# Side-chain changes in a minibinder against a FeoA-like protein

The target was a ferrous iron transporter FeoA-like domain-containing protein from Acidobacteriota, possibly a single domain of it. The site covered several strands and their neighboring loops and helices.

Target sequence: MKVENDSHFHLETESAPARSLSEVPLNRWWRIERLEGPHEECNRLLDLGFTPGEEVIVTHAAPLGDPLVIRVRGALLALRKREAAWIFVE

Starting binder, 63 residues: GNPPEKLYFYIASDFDPEEREEVIRLMLEVAREEIEELDDDREYIVIIIDPDGSEREFRMKAQ

Predicted complex (target, then binder):
């Protein structure tokens, strides 16, 4: 829905529901929308570069699906699937 | 000669020692794929960094 008043709104359409990084197709860039998980763990992911607005790509997965190899901000990281599940992308 | 170029790969999660060694093997395979795509016959130093910041070095060439 649009509201035509400059003092209140411009566009309010929210993005589609974010998808978990642990479930997205490999070898395709995504943009981090938010992190949802334990506070200390999410702070650590933020320190590693998994911040809202950054682009991320899952390049590899171990044969059993864990861990994932992920590139963010140019760095290549091995991350457990359960931790990647806390990173939501669009 | 030229000094080897360094490539930095991070282990971002805590793994028990046996799991960690398998993760390192995976990351070295990924590193080899990247070095082979460069196809420049250079020697690389692959540095794998643990969550505590400690480093392990591995020397690699494309061939």
């Amino acid at each position: 829905m649009k509201v035509e008043n400059d003092s209140h709104f411009h566009l309010e359409t929210e993005s589609a529901p974010a998808r978990s990084l642990s479930e997205v197709p490999l070898n395709r860039w995504w943009r981090i929308e938010r992190l949802e998980g334990p506070h200390e763990e999410c702070n650590r992911l933020l320190d590693l570069g998994f911040t809202p607005g950054e682009e991320v790509i899952v390049t590899h997965a171990a044969p059993l699906g864990d861990p994932l190899v992920i590139r963010v901000r140019g760095a290549l990281l091995a991350l457990r699937k359960r931790e990647a599940a806390w990173i939501f992308v669009e | 000669g030229n000094p080897p170029e360094k490539l930095y790969f991070y282990i971002a999660s805590d793994f028990d020692p046996e799991e960690r060694e398998e993760v390192i093997r995976l990351m070295l395979e990924v590193a080899r794929e990247e070095i082979e795509e460069l196809d420049d016959d250079r020697e690389y130093i692959v540095i794998i960094i643990d969550p505590d910041g400690s480093e392990r070095e591995f020397r690699m060439k494309a061939q």

All structures and binding effects here were computed, not measured. A script chose the changes, applying each set to the baseline, meaning the best design so far. Residues belong to the binder unless marked as the target's.

## 1. Phe15 and Val23

This variant put tryptophan in place of loop residue Phe15 and serine in place of helical Val23. Both originals touched target Pro67, and Phe15 also met target Arg80. The predicted effect was strongly negative. Tryptophan additionally reached target Ala78 and Leu79, but serine only grazed the proline, and Ala12 and Ser13 lost contacts. Lost nonpolar packing or a crowded loop could explain it.

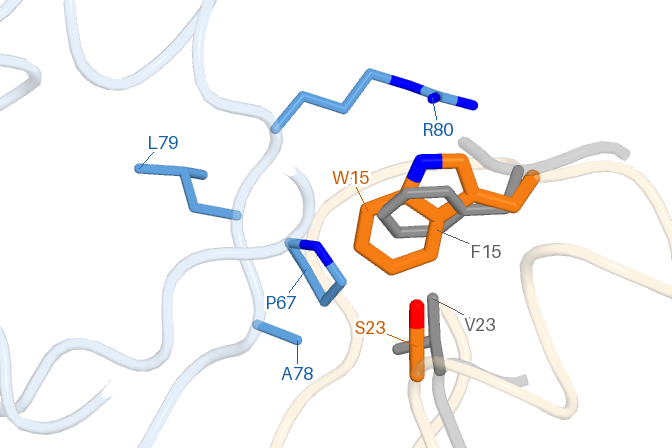
Tryptophan at 15 and serine at 23 by target Pro67 and Arg80, with old side chains gray, new ones orange and target residues blue. These views use one predicted model apiece and draw its polar contacts as dashes; the text counts only contacts that most of the models share.

## 2. Tyr10 and Glu34

Threonine went in place of Tyr10, a strand residue lying against target Ala75 and Leu77, and methionine in place of helical Glu34, which formed a salt bridge with target Arg71. The pair was expected to hurt. Threonine kept the backbone hydrogen bonds to target Leu76 and Ala78 but lost target Ala75. Methionine traded the salt bridge for contact with target Leu76, apparently too little compensation here.

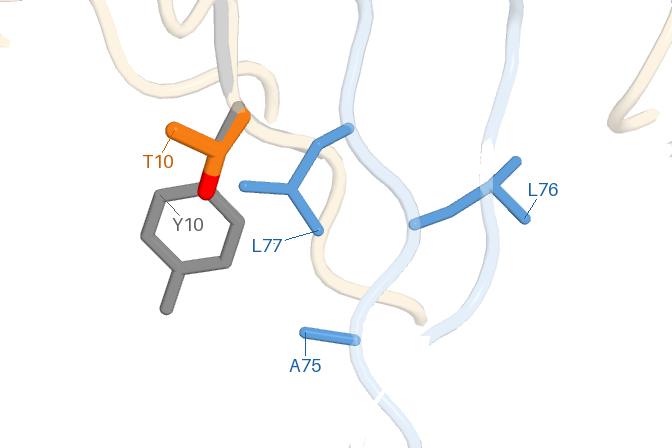
Threonine in place of Tyr10, by target Ala75, Leu76 and Leu77.

## 3. Tyr10, Asp16, Glu34 and Arg59

Threonine at 10 and methionine at 34 returned, with threonine in place of Asp16, which brushed target Arg80, and proline in place of Arg59, outside the interface. The predicted effect was negative. Neither addition gained a contact, and methionine only skimmed target Arg71 and Leu76.

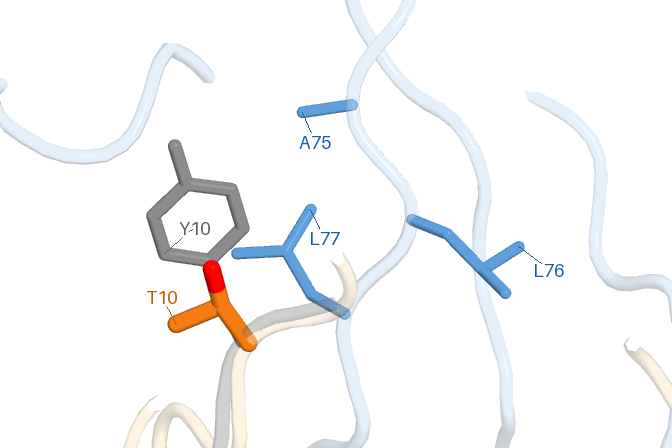
Target Ala75, Leu76 and Leu77 around threonine in place of Tyr10.

## 4. Leu26 and Val30

The helix received tyrosine in place of Leu26, which touched target Ala62 and Val69, and arginine in place of Val30, which touched target His60 and Val69. These changes were expected to hurt. Both positions lost target Val69, suggesting that the larger, more polar side chains fitted this nonpolar patch poorly.

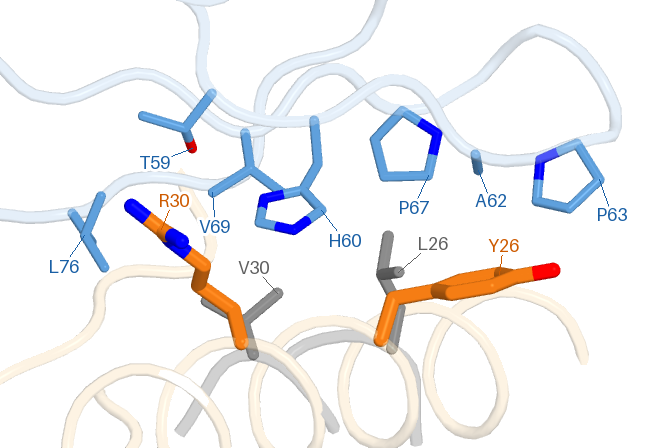
Tyrosine at 26 and arginine at 30, near target His60, Ala62 and Val69.

## 5. Asp14 and Met27

Glutamate went in place of Asp14, whose backbone hydrogen-bonded to target Arg80, and leucine in place of helical Met27, which rested on target Leu77 and Ala78. The predicted effect was positive, and this became the baseline. The backbone bond persisted, while leucine touched target Val69 and Ala78. Its branched shape may have fitted better, though neither change was tested alone.

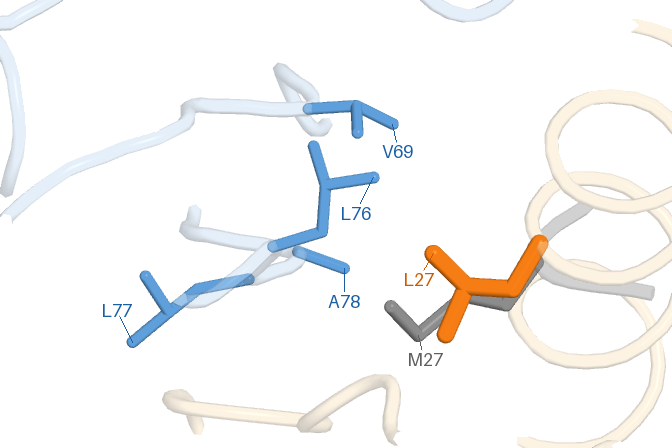
Leucine in place of Met27, with target Val69, Leu77 and Ala78.

## 6. Tyr10 and Leu26

Threonine in place of Tyr10 was paired with phenylalanine in place of Leu26, the neighbor of target Ala62 and Val69. The predicted effect was roughly neutral. The ring added target Ala61 and Pro67, but position 10 lost its packing, Leu27 and Val30 left target Val69, and Glu34's salt bridge broke. Gains and losses plausibly canceled.

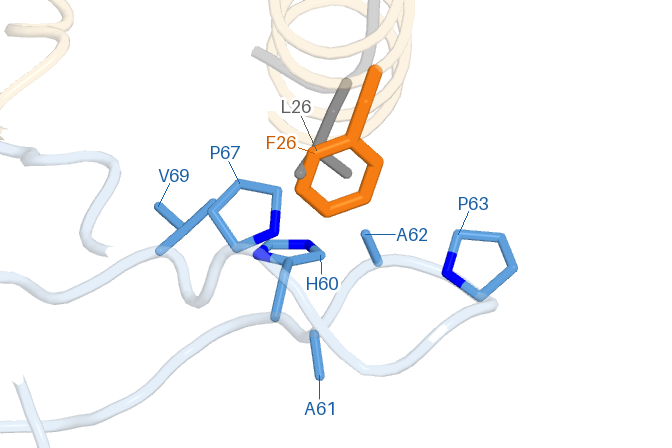
Phenylalanine in place of Leu26, among target Ala61, Ala62, Pro67 and Val69.

## 7. Ser13, Phe15, Leu27 and Glu33

This variant had glutamate in place of Ser13, tryptophan in place of Phe15, methionine in place of Leu27 and glutamine in place of Glu33. Ser13 had hydrogen-bonded to the target's Glu83 and Arg80 backbone, and Glu33 to target His60. The set was expected to hurt badly. No reliable bound arrangement emerged, so repulsion between Glu13 and target Glu83 remained a guess.

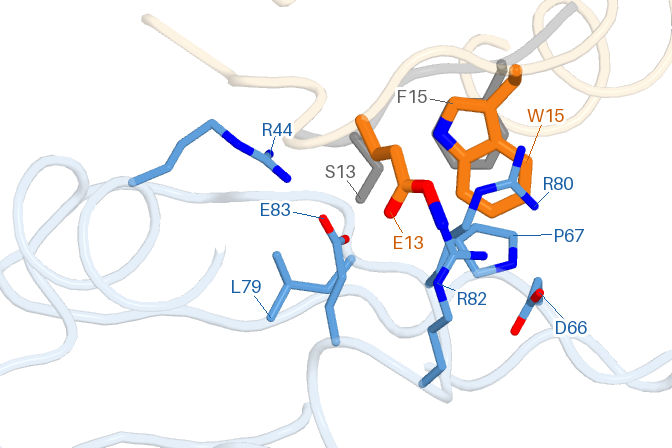
Glutamate at 13 and tryptophan at 15, with target Pro67, Arg80 and Glu83.

## 8. Tyr10, Ala12, Val30 and Glu34

The changes were glutamate in place of Tyr10, tyrosine in place of Ala12, isoleucine in place of Val30 and phenylalanine in place of Glu34. Ala12, in the loop, had nestled against target Leu77. A large negative effect was predicted. Tyrosine hydrogen-bonded to target Glu41 and packed widely, but the salt bridge at 34 vanished, and Leu26 and Leu27 lost target Val69. Bulk at 12 may have shifted the binder.

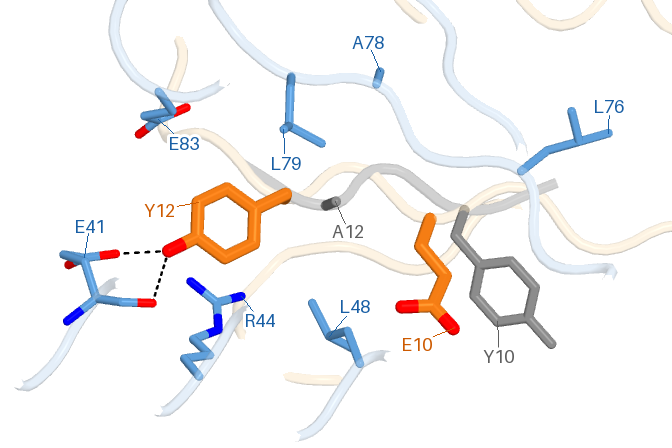
Tyrosine at 12 and glutamate at 10, with target Glu41, Arg44, Leu48 and Leu76.

## 9. Tyr10, Leu26, Glu34 and Asp41

Threonine at 10 and phenylalanine at 26 were joined by methionine in place of Glu34, the partner of target Arg71, and glycine in place of Asp41, a loop residue off the interface. The combination was expected to help, and all four changes entered the baseline. Phe26 spread across target Ala61, Ala62, Pro63, Pro67 and Val69, while Met34 met target Leu76, although Phe15, Leu27 and Val30 shed contacts. Since variant 6 had already lost the salt bridge, methionine may have cost little here, but Gly41 could also have contributed.

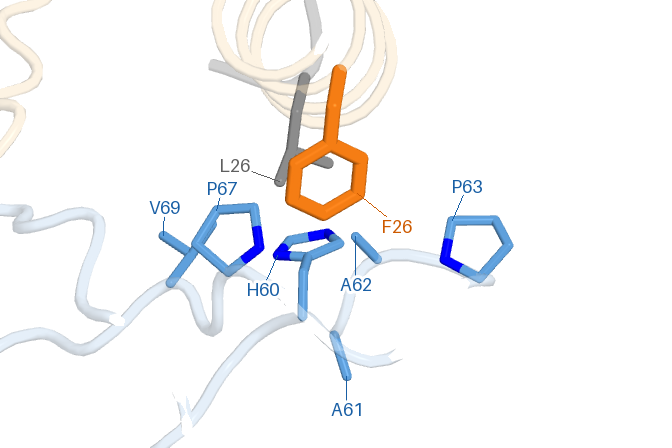
Phenylalanine in place of Leu26, beside target Ala61, Ala62, Pro63, Pro67 and Val69.

## 10. Pro51 and Ala62

Tyrosine went in place of Pro51 and glutamate in place of Ala62, both binder loop residues without lasting target contacts. Little difference was predicted. Tyrosine reached target Arg44 and Phe15 regained target Pro67, while Ala12 lost target Leu48, perhaps an even trade.

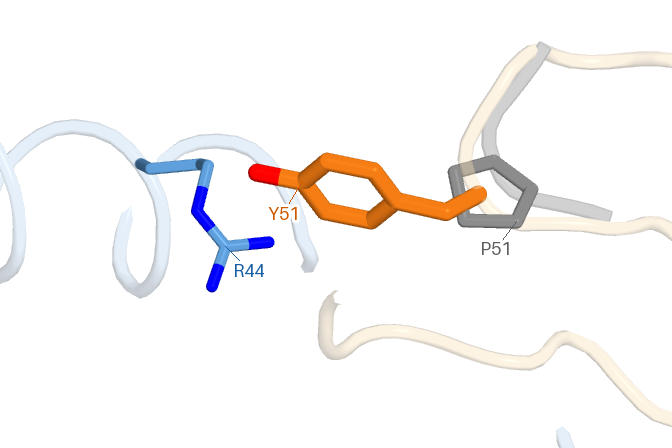
Tyrosine in place of Pro51, with target Arg44.

## 11. Phe9, Phe15, Phe26 and Glu33

Next came tyrosine in place of Phe9, leucine in place of Phe15, valine in place of Phe26 and isoleucine in place of Glu33. Phe9, on the strand, had covered target Val69 and Leu76. The predicted effect was sharply negative. Tyrosine lost target Val69, valine reached only target His60, and isoleucine could not hydrogen-bond to that histidine. Valine was probably too short to replace the ring.

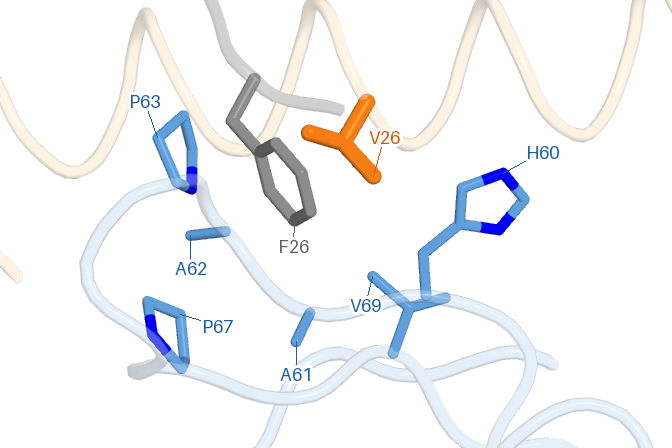
Valine in place of Phe26, with target His60, Ala62, Pro67 and Val69.

## 12. Leu7, Ala12, Glu14 and Leu27

This variant put alanine in place of Leu7, glycine in place of Ala12, valine in place of Glu14 and tyrosine in place of Leu27. Leu7 had grazed target Leu76, while Ala12 touched target Leu48 and Leu77. The changes were expected to hurt considerably. Glycine lost that packing and a backbone bond to target Arg44, although tyrosine gained hydrogen bonds to the target strand. A looser loop may have outweighed them.

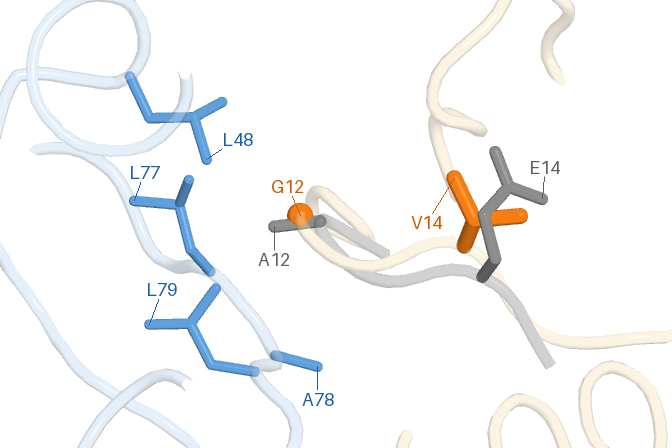
Glycine at 12 and valine at 14, with target Leu48, Leu77 and Ala78.

## 13. Ala12, Ser13, Phe26 and Val30

The loop facing target Leu48 and Glu83 took isoleucine in place of Ala12 and glutamine in place of Ser13. The helix over target His60 and Ala62 took valine in place of Phe26 and glutamine in place of Val30. The predicted effect was strongly negative. The binder could not be placed with confidence, leaving no contacts to explain why.

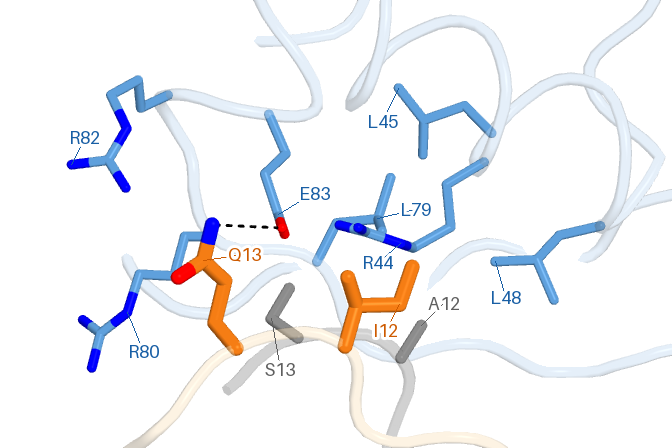
Isoleucine at 12 and glutamine at 13, with target Leu48, Arg80 and Glu83.

## 14. Ile11, Glu19, Val23 and Phe26

Phenylalanine went in place of Ile11, glutamine in place of Glu19, aspartate in place of Val23 and leucine in place of Phe26. Ile11 had brushed target Ala78, and helical Glu19 formed a salt bridge with target Arg80. This was expected to hurt greatly. Aspartate took over the bridge but left target Pro67, the only contact leucine retained. Ala12 also lost its packing, so reduced nonpolar contact was a likely cause.

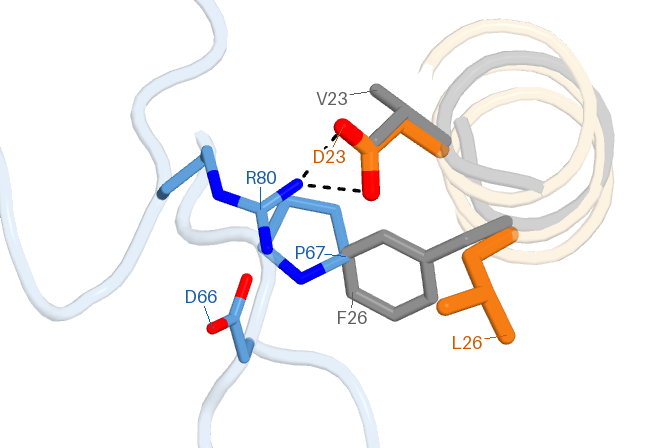
Leucine at 26 and aspartate at 23 near target Pro67 and Arg80, with the old binder overlaid on the new pose.

## 15. Thr10, Ser13, Phe15 and Val23

Here lysine stood in place of Thr10, glutamate in place of Ser13, leucine in place of Phe15 and alanine in place of Val23. The originals had engaged the target's strand, Glu83, Arg80 and Pro67. A large negative effect was predicted. Lysine reached target Leu48, but Ala12 lost contacts, Leu15 barely reached the target and Ala23 fell away. Glu13 sat near target Glu83, probably exchanging hydrogen bonding for repulsion.

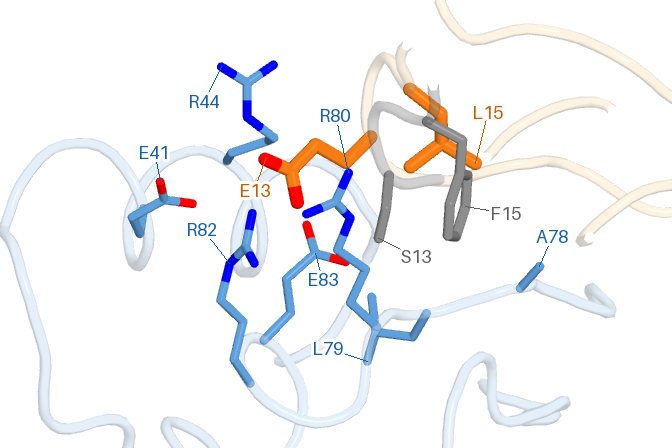
Glutamate at 13 and leucine at 15, by target Arg80 and Glu83.

## 16. Ala12, Phe15, Phe26 and Met34

The changes were glutamine in place of both Ala12 and Met34, arginine in place of Phe15 and asparagine in place of Phe26. The originals' contacts included target Leu48, Leu76, Arg80 and Pro67. The set was expected to hurt severely. Its docking was too uncertain to interpret, though making these nonpolar positions polar plausibly undermined packing.

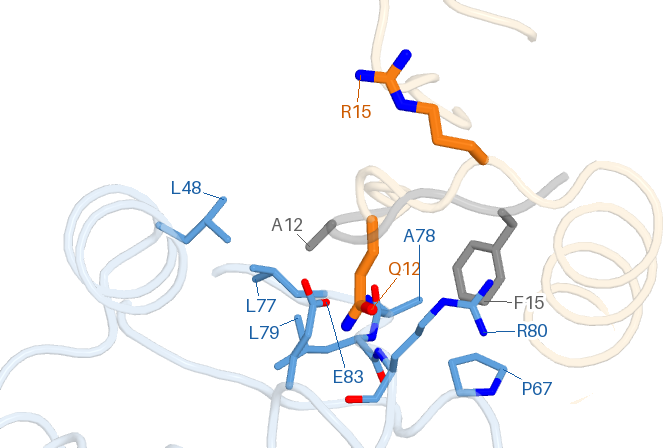
Glutamine at 12 and arginine at 15, overlaid on the earlier pose near target Leu48, Leu77 and Arg80.

## 17. Asn2 and Pro51

Leucine went in place of Asn2 and tyrosine in place of Pro51, neither of which steadily touched the target. The predicted effect was about nil. Leucine stayed off the interface and tyrosine merely brushed target Arg44, consistent with both being peripheral.

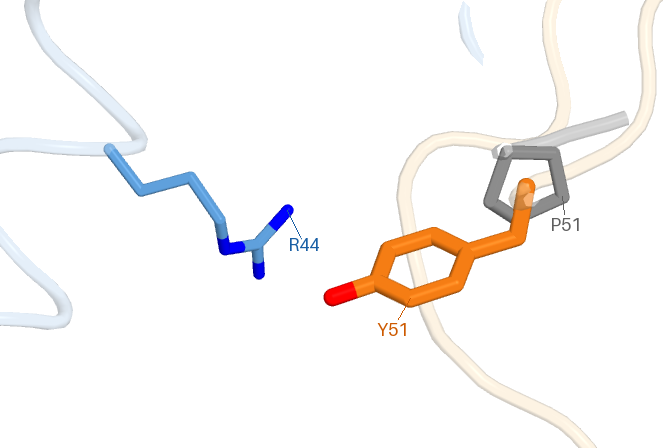
Target Arg44 and tyrosine in place of Pro51.

## The resulting design

Variant 9 was the best overall, carrying Thr10, Glu14, Phe26, Leu27, Met34 and Gly41. Its predicted binding was far better than the start's, with a confidently modelled interface.

Final binder: GNPPEKLYFTIASEFDPEEREEVIRFLLEVAREMIEELDDGREYIVIIIDPDGSEREFRMKAQ

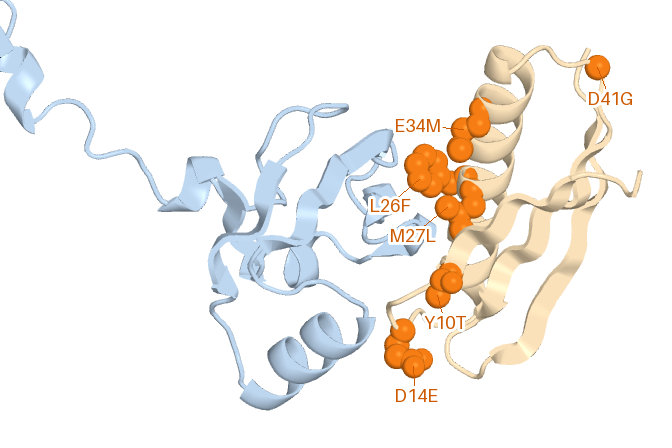
The final complex, with the target pale blue, the binder pale orange and changed side chains as orange spheres.

## What this target wants

The predictions favored a strand and loop whose backbone paired with target Leu76 and Ala78, supported by aromatic Phe9. In the loop they favored small side chains: alanine at 12 against target Leu48 and Leu77, and serine at 13 bonding to target Arg80 and Glu83. Phe15 and acidic Glu19 also engaged that arginine.

Along the helix, they favored nonpolar Val23, Leu27 and Val30, with Glu33 bonding to target His60. Phenylalanine at 26 and methionine at 34 were favored in combination, alongside Thr10 and Gly41.

The predictions argued against bulk or glycine at 12, glutamate or glutamine at 13, replacing Phe15 or Val23, and small or polar residues at 26. Each of these came with other changes, so their individual costs remained inferences.